The binder covers a patch of a bacterial HicA family toxin, from a type II toxin-antitoxin system, that runs from the end of a helix through a short loop and onto neighboring strands. It is an antibody Fv, and its VH and VL chains are each numbered sequentially, as is the target. All structures and outcomes here are computed, and none has been checked by experiment.

Target sequence: MNLVYSCVLCIITHTNSADIIKRLKADGWYRLNTVGSHHQFKHPTKPGKVTVPHPKKDLPEPTLRSIMKQAGLK

Starting Fv: VH: QVQLQESGPGLVKPSETLSLTCAVSGYSISSRYYWGWIRQPPGKGLEWIGSIYPSGVTFYNPSLKSRVTISVDTSKNQFSLKLSSVTAADTAVYYCAGGYTPAYGFDNWGQGTLVTVSS VL: QSVLTQPPSVSAAPGQKVTISCSGSSSNIGYEDVSWYQQLPGTAPKKLIYDDNKRPSGIPDRFSGSKSGTSATLGITGLQTGDEADYYCGTTLLGGNYVFGGGTKLEIK

Here is the predicted structure of the unmutated complex.
Amino acid sequence: MNLVYSCVLCIITHTNSADIIKRLKADGWYRLNTVGSHHQFKHPTKPGKVTVPHPKKDLPEPTLRSIMKQAGLK
Amino acid sequence: QVQLQESGPGLVKPSETLSLTCAVSGYSISSRYYWGWIRQPPGKGLEWIGSIYPSGVTFYNPSLKSRVTISVDTSKNQFSLKLSSVTAADTAVYYCAGGYTPAYGFDNWGQGTLVTVSS
Amino acid sequence: QSVLTQPPSVSAAPGQKVTISCSGSSSNIGYEDVSWYQQLPGTAPKKLIYDDNKRPSGIPDRFSGSKSGTSATLGITGLQTGDEADYYCGTTLLGGNYVFGGGTKLEIK
């Protein structure tokens, strides 16, 4: 008797670029410049730059993970 | 509750340096806060002068940048403004203020201090 | 002249409502969050609205904020004589600098 675990349902968290930008700004990131549809952010005390494609209704999950990692956000 | 109080000379001669200090109480200035100076000439609007993070990173109004220095002294829980080469156009009420992040603006304001530039 | 344009004055009767506009551009209001400040006569400014439409603790809900495109709006309902003040919008610019609008005097008649 095989117990089948369903992994069909992946709850996709739909995160638009505007929501991520608001989260960055709440953490102290400010918009440095814009190159095409890419918005660059910098933080006064954190290293590096964070780039967000904007506007985007749904950010791909790998892109979201990269933004979060670069910003030091969980 | 966070309280801010400006101090410094109320009268400055032309060409000299305007120097003000903001004392912060009820909150550590080295915590997550964005500290700024704003001025208001009599009968006019608000003008942002500049801001500083406790790390020492500064942002200055481009129209004033060549004459402005903002600094922080975390051991005294204070931050300061120096504006060099003043003229009568620098006569204003000077406010210090604090906020969590630039995006949210300035939450806490001092009462303001009038600085008059007069020969 | 401020990069954020506000009407110099607005007026209304007690109990009415009023809106105060703040016009900018895609490089500021279009992408950045707006705050609103009230300055009662002879006092320091006080933040009324942040993040376009959020109220700090202690600000009554008759004050509201909204944004559409490159313009932001402060709404005040149930006007009281104590609301007579100067009102400023503010936002960040590219590079992390800040800017205030030119200010609007609200007269209660």

At the start, VL D33, D51 and D52 form salt bridges with target K22, and VL E32 pairs with target K25 and R31. VL Y31 and L94 lie against the strands, while VH meets target K25 to D27, Y30 and P44. Each variant is compared with the parent sequence, the best design up to that point.

## Variant 1: VH 53

For Y to I at VH position 53, in CDR-H2, the model expects binding to hold. Isoleucine rests on target P44 as tyrosine does, suggesting that this proline accepts nonpolar contact without needing an aromatic ring.

Elsewhere, VH V57 leaves P44 and VH T101 loses its hydrogen bond to the target K25 backbone. In exchange, VH T101 and P102 meet target G28 and Y30, respectively, and VL D33 pairs with target K25. The parent sequence stays.

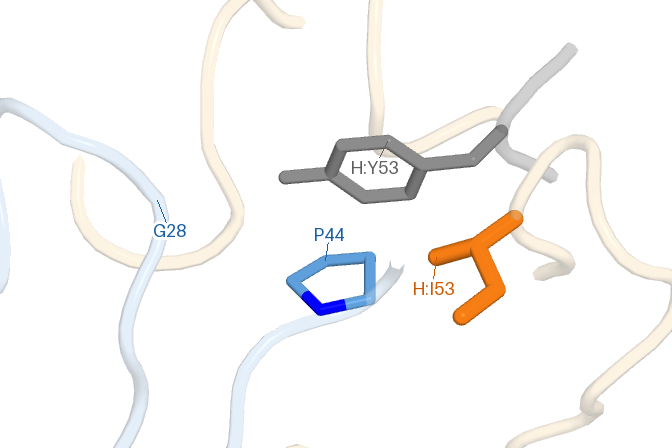
Y to I at VH 53 near target G28 and P44, with the old side chain gray, the new one orange and target residues blue. These views use one predicted model apiece and draw its polar contacts as dashes; the text goes by what most predictions agree on, which may be fewer bonds.

## Variant 2: VL 96

Changing G to H at VL position 96, in CDR-L3, likely disfavors complex formation strongly. The glycine only grazes target Y30 and R31, and with histidine there is no reliable model of the complex. The loop may need glycine's backbone freedom, or may lack room for a side chain. The change is dropped.

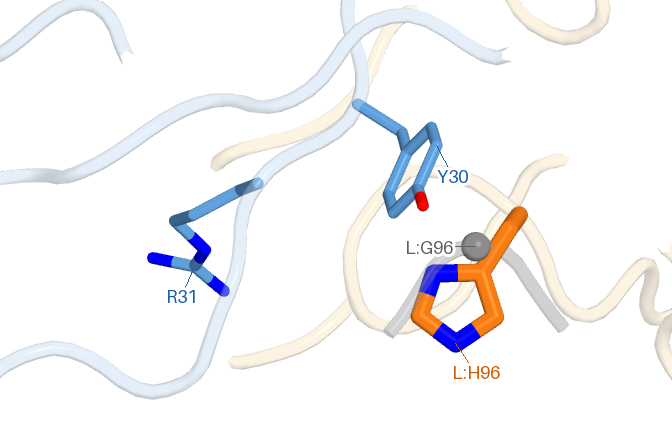
G to H at VL 96, with target Y30 and R31.

## Variant 3: VH 53 and 104, VL 32 and 52

This variant changes Y to R at VH position 53, Y to F at VH 104, E to D at VL 32 and D to E at VL 52. Honestly, it looks like a large step backward in predicted binding.

In the parent sequence, the tyrosines touch target P44 and A26, VL E32 pairs with target K25 and R31, and VL D52 pairs with target K22. The variant has no trustworthy placement. The acid swaps preserve charge but alter reach, and arginine puts a charge beside a nonpolar proline. Any of these could matter, and none is kept.

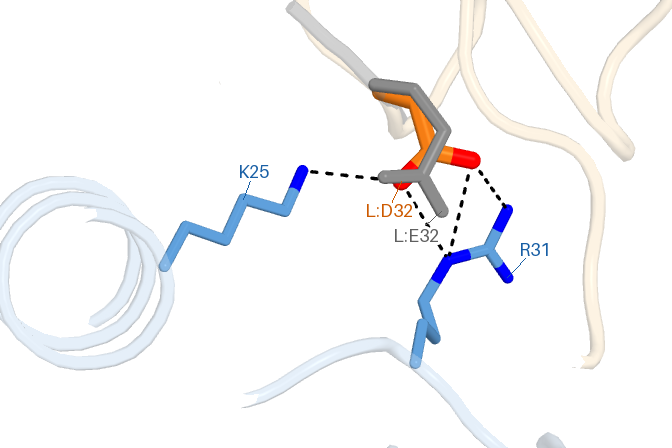
E to D at VL 32, with target K25 and R31.

## Variant 4: VL 31

After Y to R at VL position 31, in CDR-L1, the binder is predicted to match the parent sequence in affinity. Tyrosine lies against target R31, H39 and H54, while its backbone hydrogen-bonds to target K25. Arginine keeps that bond and the R31 contact, and adds a backbone bond to R31, but leaves the histidines.

VL D33 also gains a salt bridge with target K25, while VL S27 loses its bond to target R31. The gains and losses seem to cancel, and tyrosine stays.

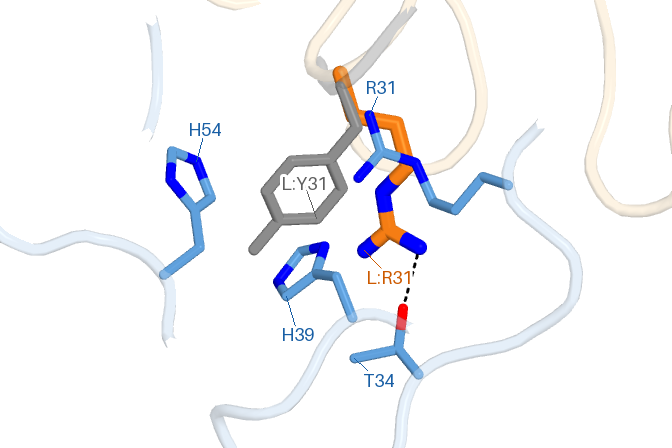
Y to R at VL 31, with target R31, T34, H39 and H54.

## Variant 5: VL 31

Swapping Y for I at VL position 31 is expected to make the Fv a stronger binder. Isoleucine keeps the backbone bond to target K25 and the contacts with target R31, H39 and H54. Since the partners are the same, they do not explain the gain. A smaller aliphatic side chain may simply fit among them more comfortably than the ring. This becomes the parent sequence.

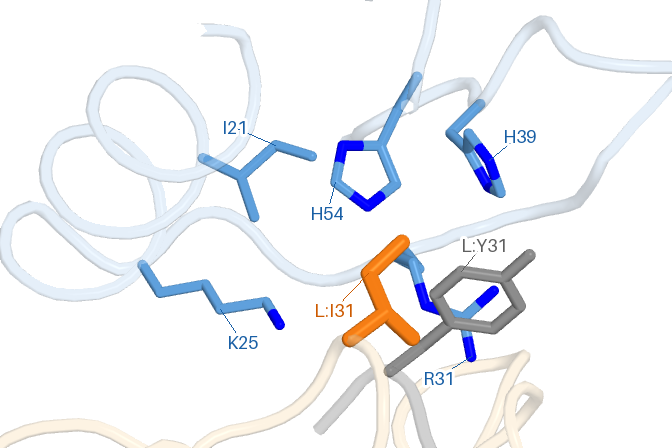
Y to I at VL 31, with target I21, K25, R31, H39 and H54.

## Variant 6: VH 59 and VL 96

For F to Y at VH position 59 together with G to I at VL 96, the model expects binding to fall sharply. VH F59 normally leans on target Y30, and VL G96 skims target Y30 and R31. The variant cannot be placed with confidence.

The added hydroxyl at VH 59 may contribute, but histidine alone at VL 96 gives the same outcome, so losing glycine is the likelier cause. Both changes are discarded.

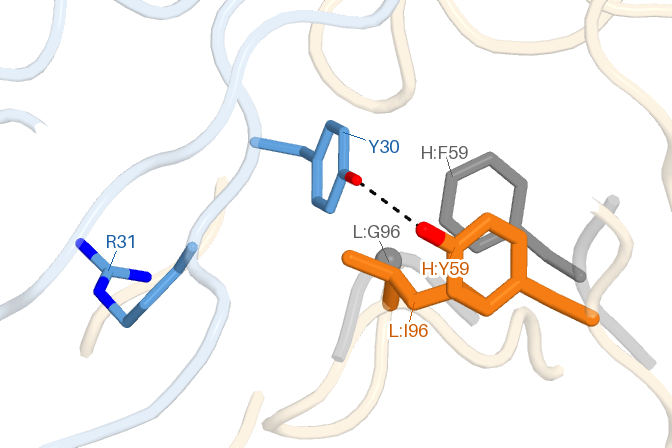
G to I at VL 96 and F to Y at VH 59, with target Y30 and R31.

## Variant 7: VL 27 and 95

Changing S to Y at VL position 27 and G to Y at VL 95 likely disfavors complex formation. Both positions hydrogen-bond to target R31 through their backbones, and both bonds survive.

VL Y95 now touches target L32, but neighboring VL L94 loses that contact. The ring may displace an existing interaction, although its effect cannot be separated from that at VL 27. The parent sequence is unchanged.

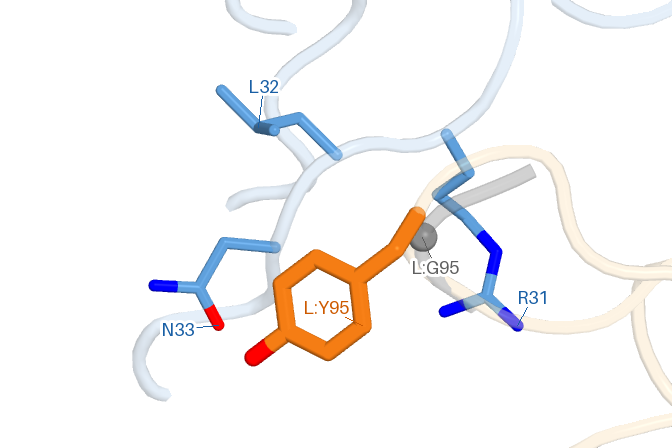
G to Y at VL 95, with target R31, L32 and N33.

## Variant 8: VL 93

Honestly, L to F at VL position 93 looks like a major step backward in modelled binding. The leucine has no consistent contact with the target, and phenylalanine only brushes target R31. That hardly accounts for the loss. Perhaps the ring disturbs CDR-L3, whose next residues bind the target strand. Leucine stays.

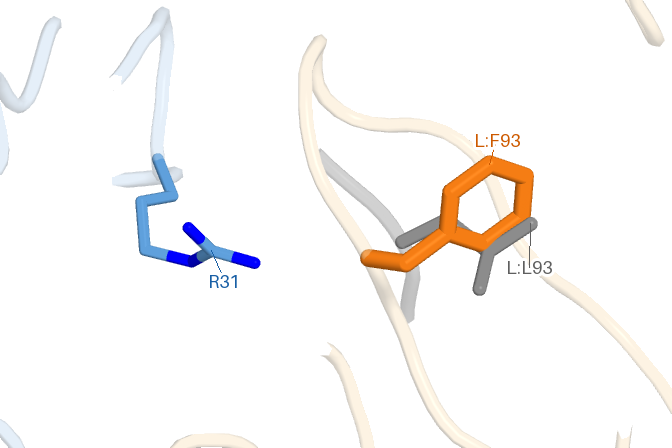
L to F at VL 93, with target R31.

## Variant 9: VH 53 and VL 32

After Y to R at VH position 53 and E to N at VL 32, the binder is predicted to lose much affinity relative to the parent sequence. No dependable bound arrangement emerges.

Neutral asparagine cannot reproduce the salt bridges from VL E32 to target K25 and R31, and arginine may be a poor partner for target P44. Variant 3 also alters both positions, so their effects remain entangled. Neither change is kept.

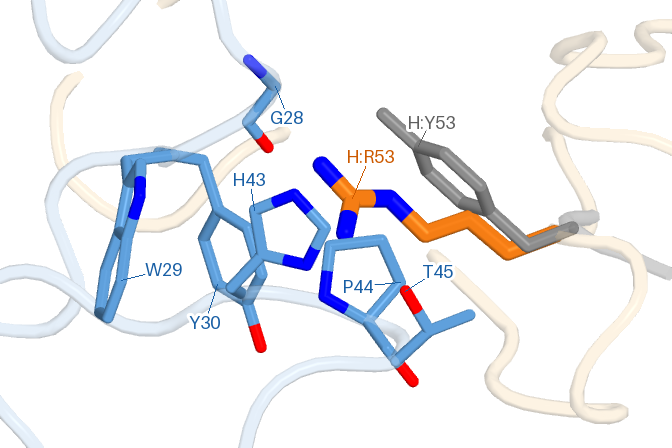
Y to R at VH 53, laid onto the earlier design's pose, near target G28, W29, Y30, H43, P44 and T45.

## Variant 10: VH 101 and VL 94

Swapping T for S at VH position 101, in CDR-H3, and L for I at VL 94 is expected to leave a much weaker binder. Serine keeps threonine's hydrogen bond to the target K25 backbone, and isoleucine covers target R31, L32 and N33 as leucine does. The contacts offer no explanation, though serine lacks a methyl group and isoleucine branches closer to the backbone. The pair is set aside.

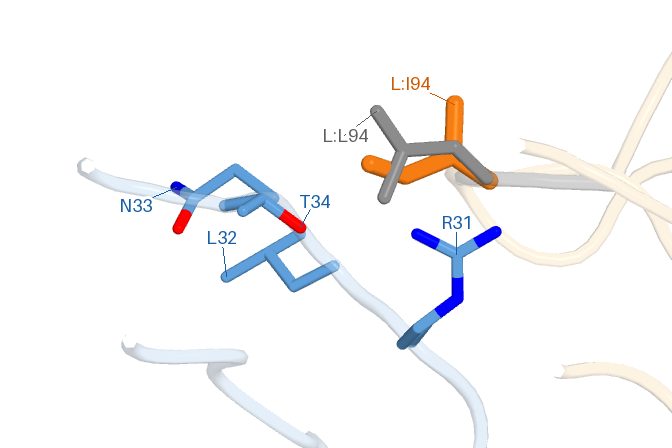
L to I at VL 94, with target R31, L32, N33 and T34.

## Variant 11: VL 94

For L to I at VL position 94 alone, the model expects binding to hold. Either side chain lies along target R31, L32 and N33. This points to serine at VH 101, alone or in combination, as the source of the loss in variant 10, and hints that threonine's methyl group matters. The parent sequence keeps leucine.

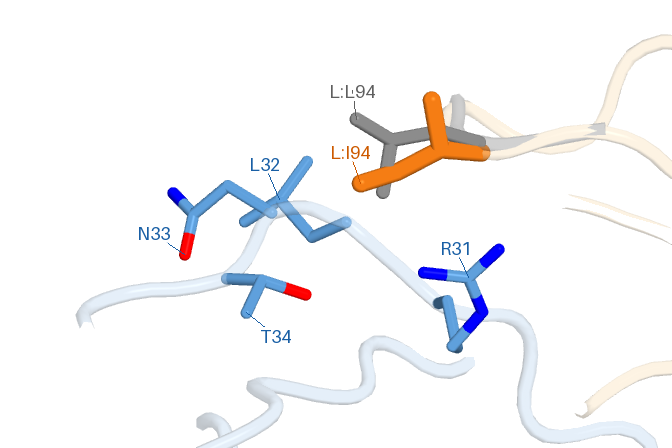
L to I at VL 94, with the old binder laid onto the new pose, beside target R31, L32, N33 and T34.

## Variant 12: VH 33 and 101

Changing Y to S at VH position 33, in CDR-H1, and T to V at VH 101 likely favors complex formation. Neither residue at VH 33 holds a contact with the target. Valine gives up threonine's hydrogen bond to the target K25 backbone and settles against target A26 and G28.

These small target residues plausibly suit a branched, nonpolar partner, which would also fit the result with serine at VH 101. An indirect contribution from VH 33 remains possible. Both changes enter the parent sequence.

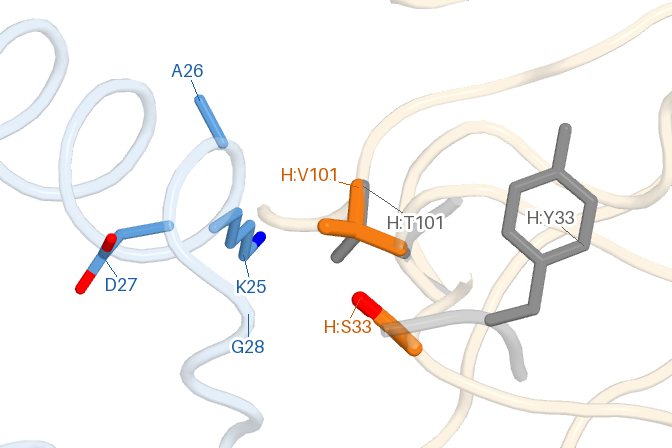
T to V at VH 101 and Y to S at VH 33, with target K25, A26, D27 and G28.

## Variant 13: VL 31 and 94

This variant changes I to T at VL position 31 and L to G at VL 94. Honestly, the prediction looks like a big step backward.

VL T31 keeps the backbone bond to target K25 and adds one to target R31, but no longer packs against R31, H39 or H54. VL G94 leaves target L32 and retains only glancing contact with R31 and N33. Stripping nonpolar surface from both sites probably costs more than the new bond returns. Both changes are dropped.

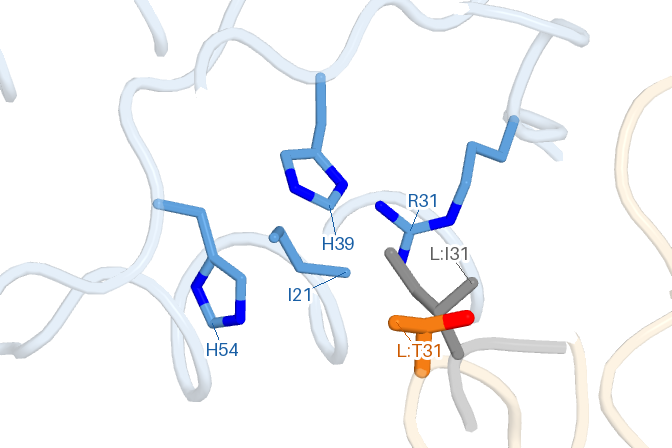
I to T at VL 31, with target I21, R31, H39 and H54.

## Variant 14: VH 53 and 104, VL 27 and 51

After Y to I at VH positions 53 and 104, S to Q at VL 27 and D to W at VL 51, the binder is predicted to lose affinity. VH 53 still touches target P44, and VL 27 keeps its backbone bond to target R31.

VH I104, however, loses the contact with target A26. VL W51, in CDR-L2, trades a salt bridge with target K22 for packing against K22 and A26, while VL D33 gains a salt bridge with target K25. The lost tyrosine and the bulky tryptophan are both plausible causes. The parent sequence stands.

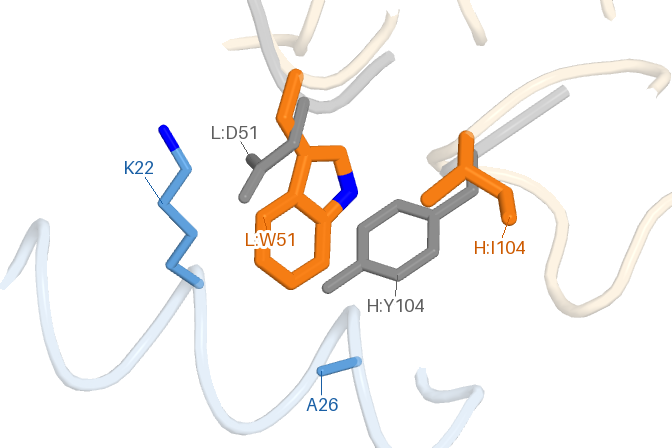
D to W at VL 51 and Y to I at VH 104, with target K22 and A26.

## Variant 15: VL 94

Swapping L for I at VL position 94, now alongside VH S33 and V101, is expected to leave an equally good binder. Contacts with target R31, L32 and N33 again persist, so this stretch seems to accept either shape. Leucine remains in the parent sequence.

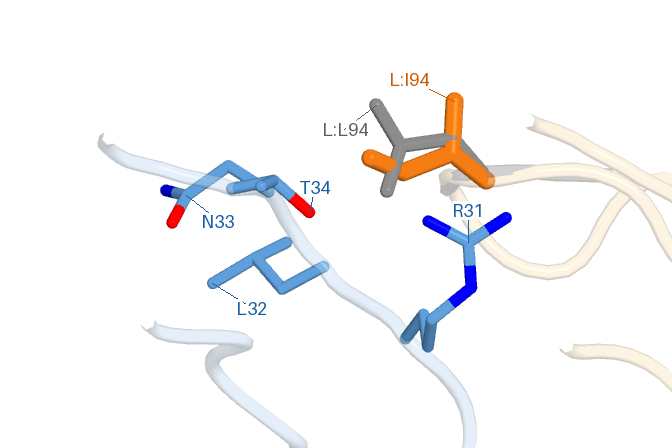
L to I at VL 94, with target R31, L32, N33 and T34.

## Variant 16: VH 53 and 100, VL 51 and 94

For Y to I at VH position 53, Y to V at VH 100, D to S at VL 51 and L to I at VL 94, the model expects binding to rise. VH I53 stays on target P44, and VL I94 extends its strand contact to target T34. VH V100 gives up tyrosine's faint touch on target A26, and VL S51 only skims target K22, without a salt bridge.

Meanwhile, VH P102 gains contacts with target G28, Y30 and P44. Smaller side chains may let CDR-H3 settle closer. Each isoleucine change is neutral alone in earlier parent sequences, so the gain may come from the other changes or the combination. All four are carried forward.

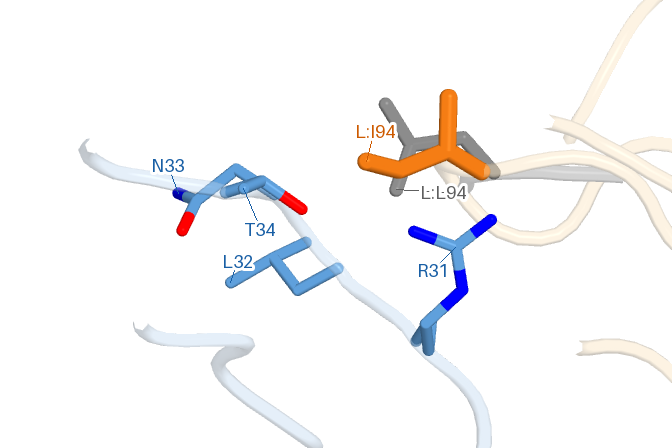
L to I at VL 94, with target R31, L32, N33 and T34.

## Variant 17: VL 31

Changing I to M at VL position 31 likely leaves complex formation unaffected. In this parent sequence, isoleucine reaches target I21 as well as R31, H39 and H54. Methionine loses I21 but keeps the others and the backbone bond to target K25. The site appears to tolerate a flexible nonpolar chain as well as a branched one. Isoleucine stays.

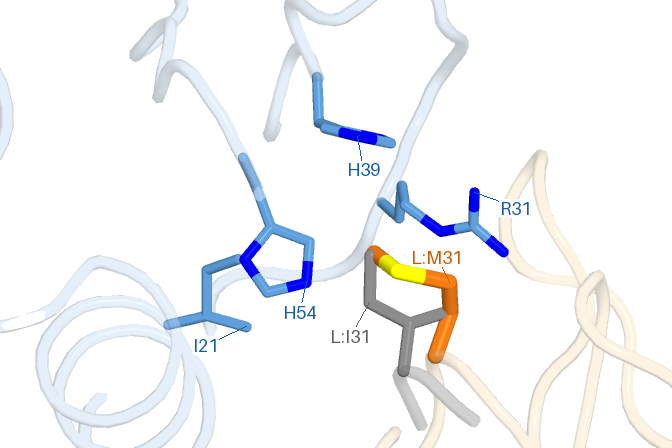
I to M at VL 31, with target I21, R31, H39 and H54.

## Variant 18: VH 54, VL 31, 32 and 51

This variant changes P to A at VH position 54, I to L at VL 31, E to W at VL 32 and S to G at VL 51. Honestly, it looks like a large step backward in computed binding, with no credible placement on the target.

In the parent sequence, VH P54 has no lasting contact, VL S51 grazes target K22, and VL I31 sits among target I21, R31, H39 and H54. Tryptophan cannot supply the salt bridges of VL E32 to target K25 and R31. That is the leading suspect, though it is never tested alone. Nothing is carried forward.

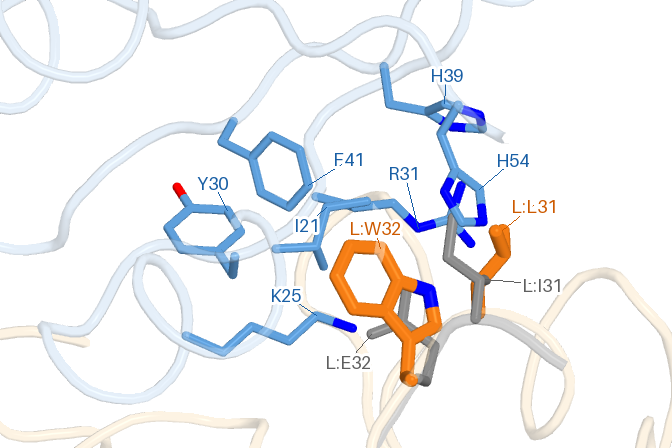
I to L at VL 31 and E to W at VL 32, laid onto the earlier design's pose, near target I21, K25, R31, H39 and H54.

## What the target favors

The best design is variant 16, which has a confidently modelled interface and is predicted to bind far better than the start. It carries S33, I53, V100 and V101 in VH, and I31, S51 and I94 in VL.

Final Fv: VH: QVQLQESGPGLVKPSETLSLTCAVSGYSISSRSYWGWIRQPPGKGLEWIGSIIPSGVTFYNPSLKSRVTISVDTSKNQFSLKLSSVTAADTAVYYCAGGVVPAYGFDNWGQGTLVTVSS VL: QSVLTQPPSVSAAPGQKVTISCSGSSSNIGIEDVSWYQQLPGTAPKKLIYSDNKRPSGIPDRFSGSKSGTSATLGITGLQTGDEADYYCGTTLIGGNYVFGGGTKLEIK

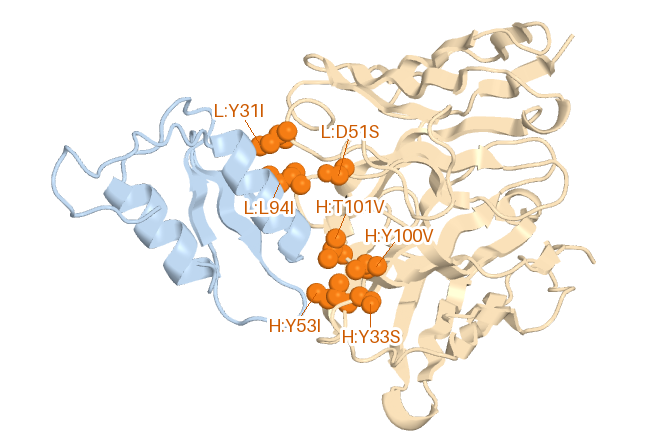
The whole final complex, with the target pale blue, the binder pale orange and side chains that differ from the start as orange spheres.

The predictions favor acidic partners for the target's basic residues. VL E32 pairs with target K25 and R31, and every variant replacing it fares much worse, although each carries other changes. VL D33 and D52 serve target K22, while the acid at VL 51 appears dispensable. Framework VL K67 leaves a like charge near K22, and its replacement is untested.

They also favor medium-sized nonpolar side chains: isoleucine or methionine at VL 31 against target R31, H39 and H54, and leucine or isoleucine at VL 94 along the strand from target R31. In VH, V101 meets target G28, P102 covers G28, Y30 and P44, and isoleucine or tyrosine at position 53 rests on P44. VH F59 and Y104 remain on target Y30 and A26.

VL S27, I31 and G95 bond to the target through their backbones, so loop shape probably matters too. The predictions argue against a bulky residue at VL 96 and phenylalanine at VL 93. From combined changes, they also caution against tyrosines at VL 27 and 95, arginine at VH 53, serine at VH 101, and shrinking VL 31 and 94 together.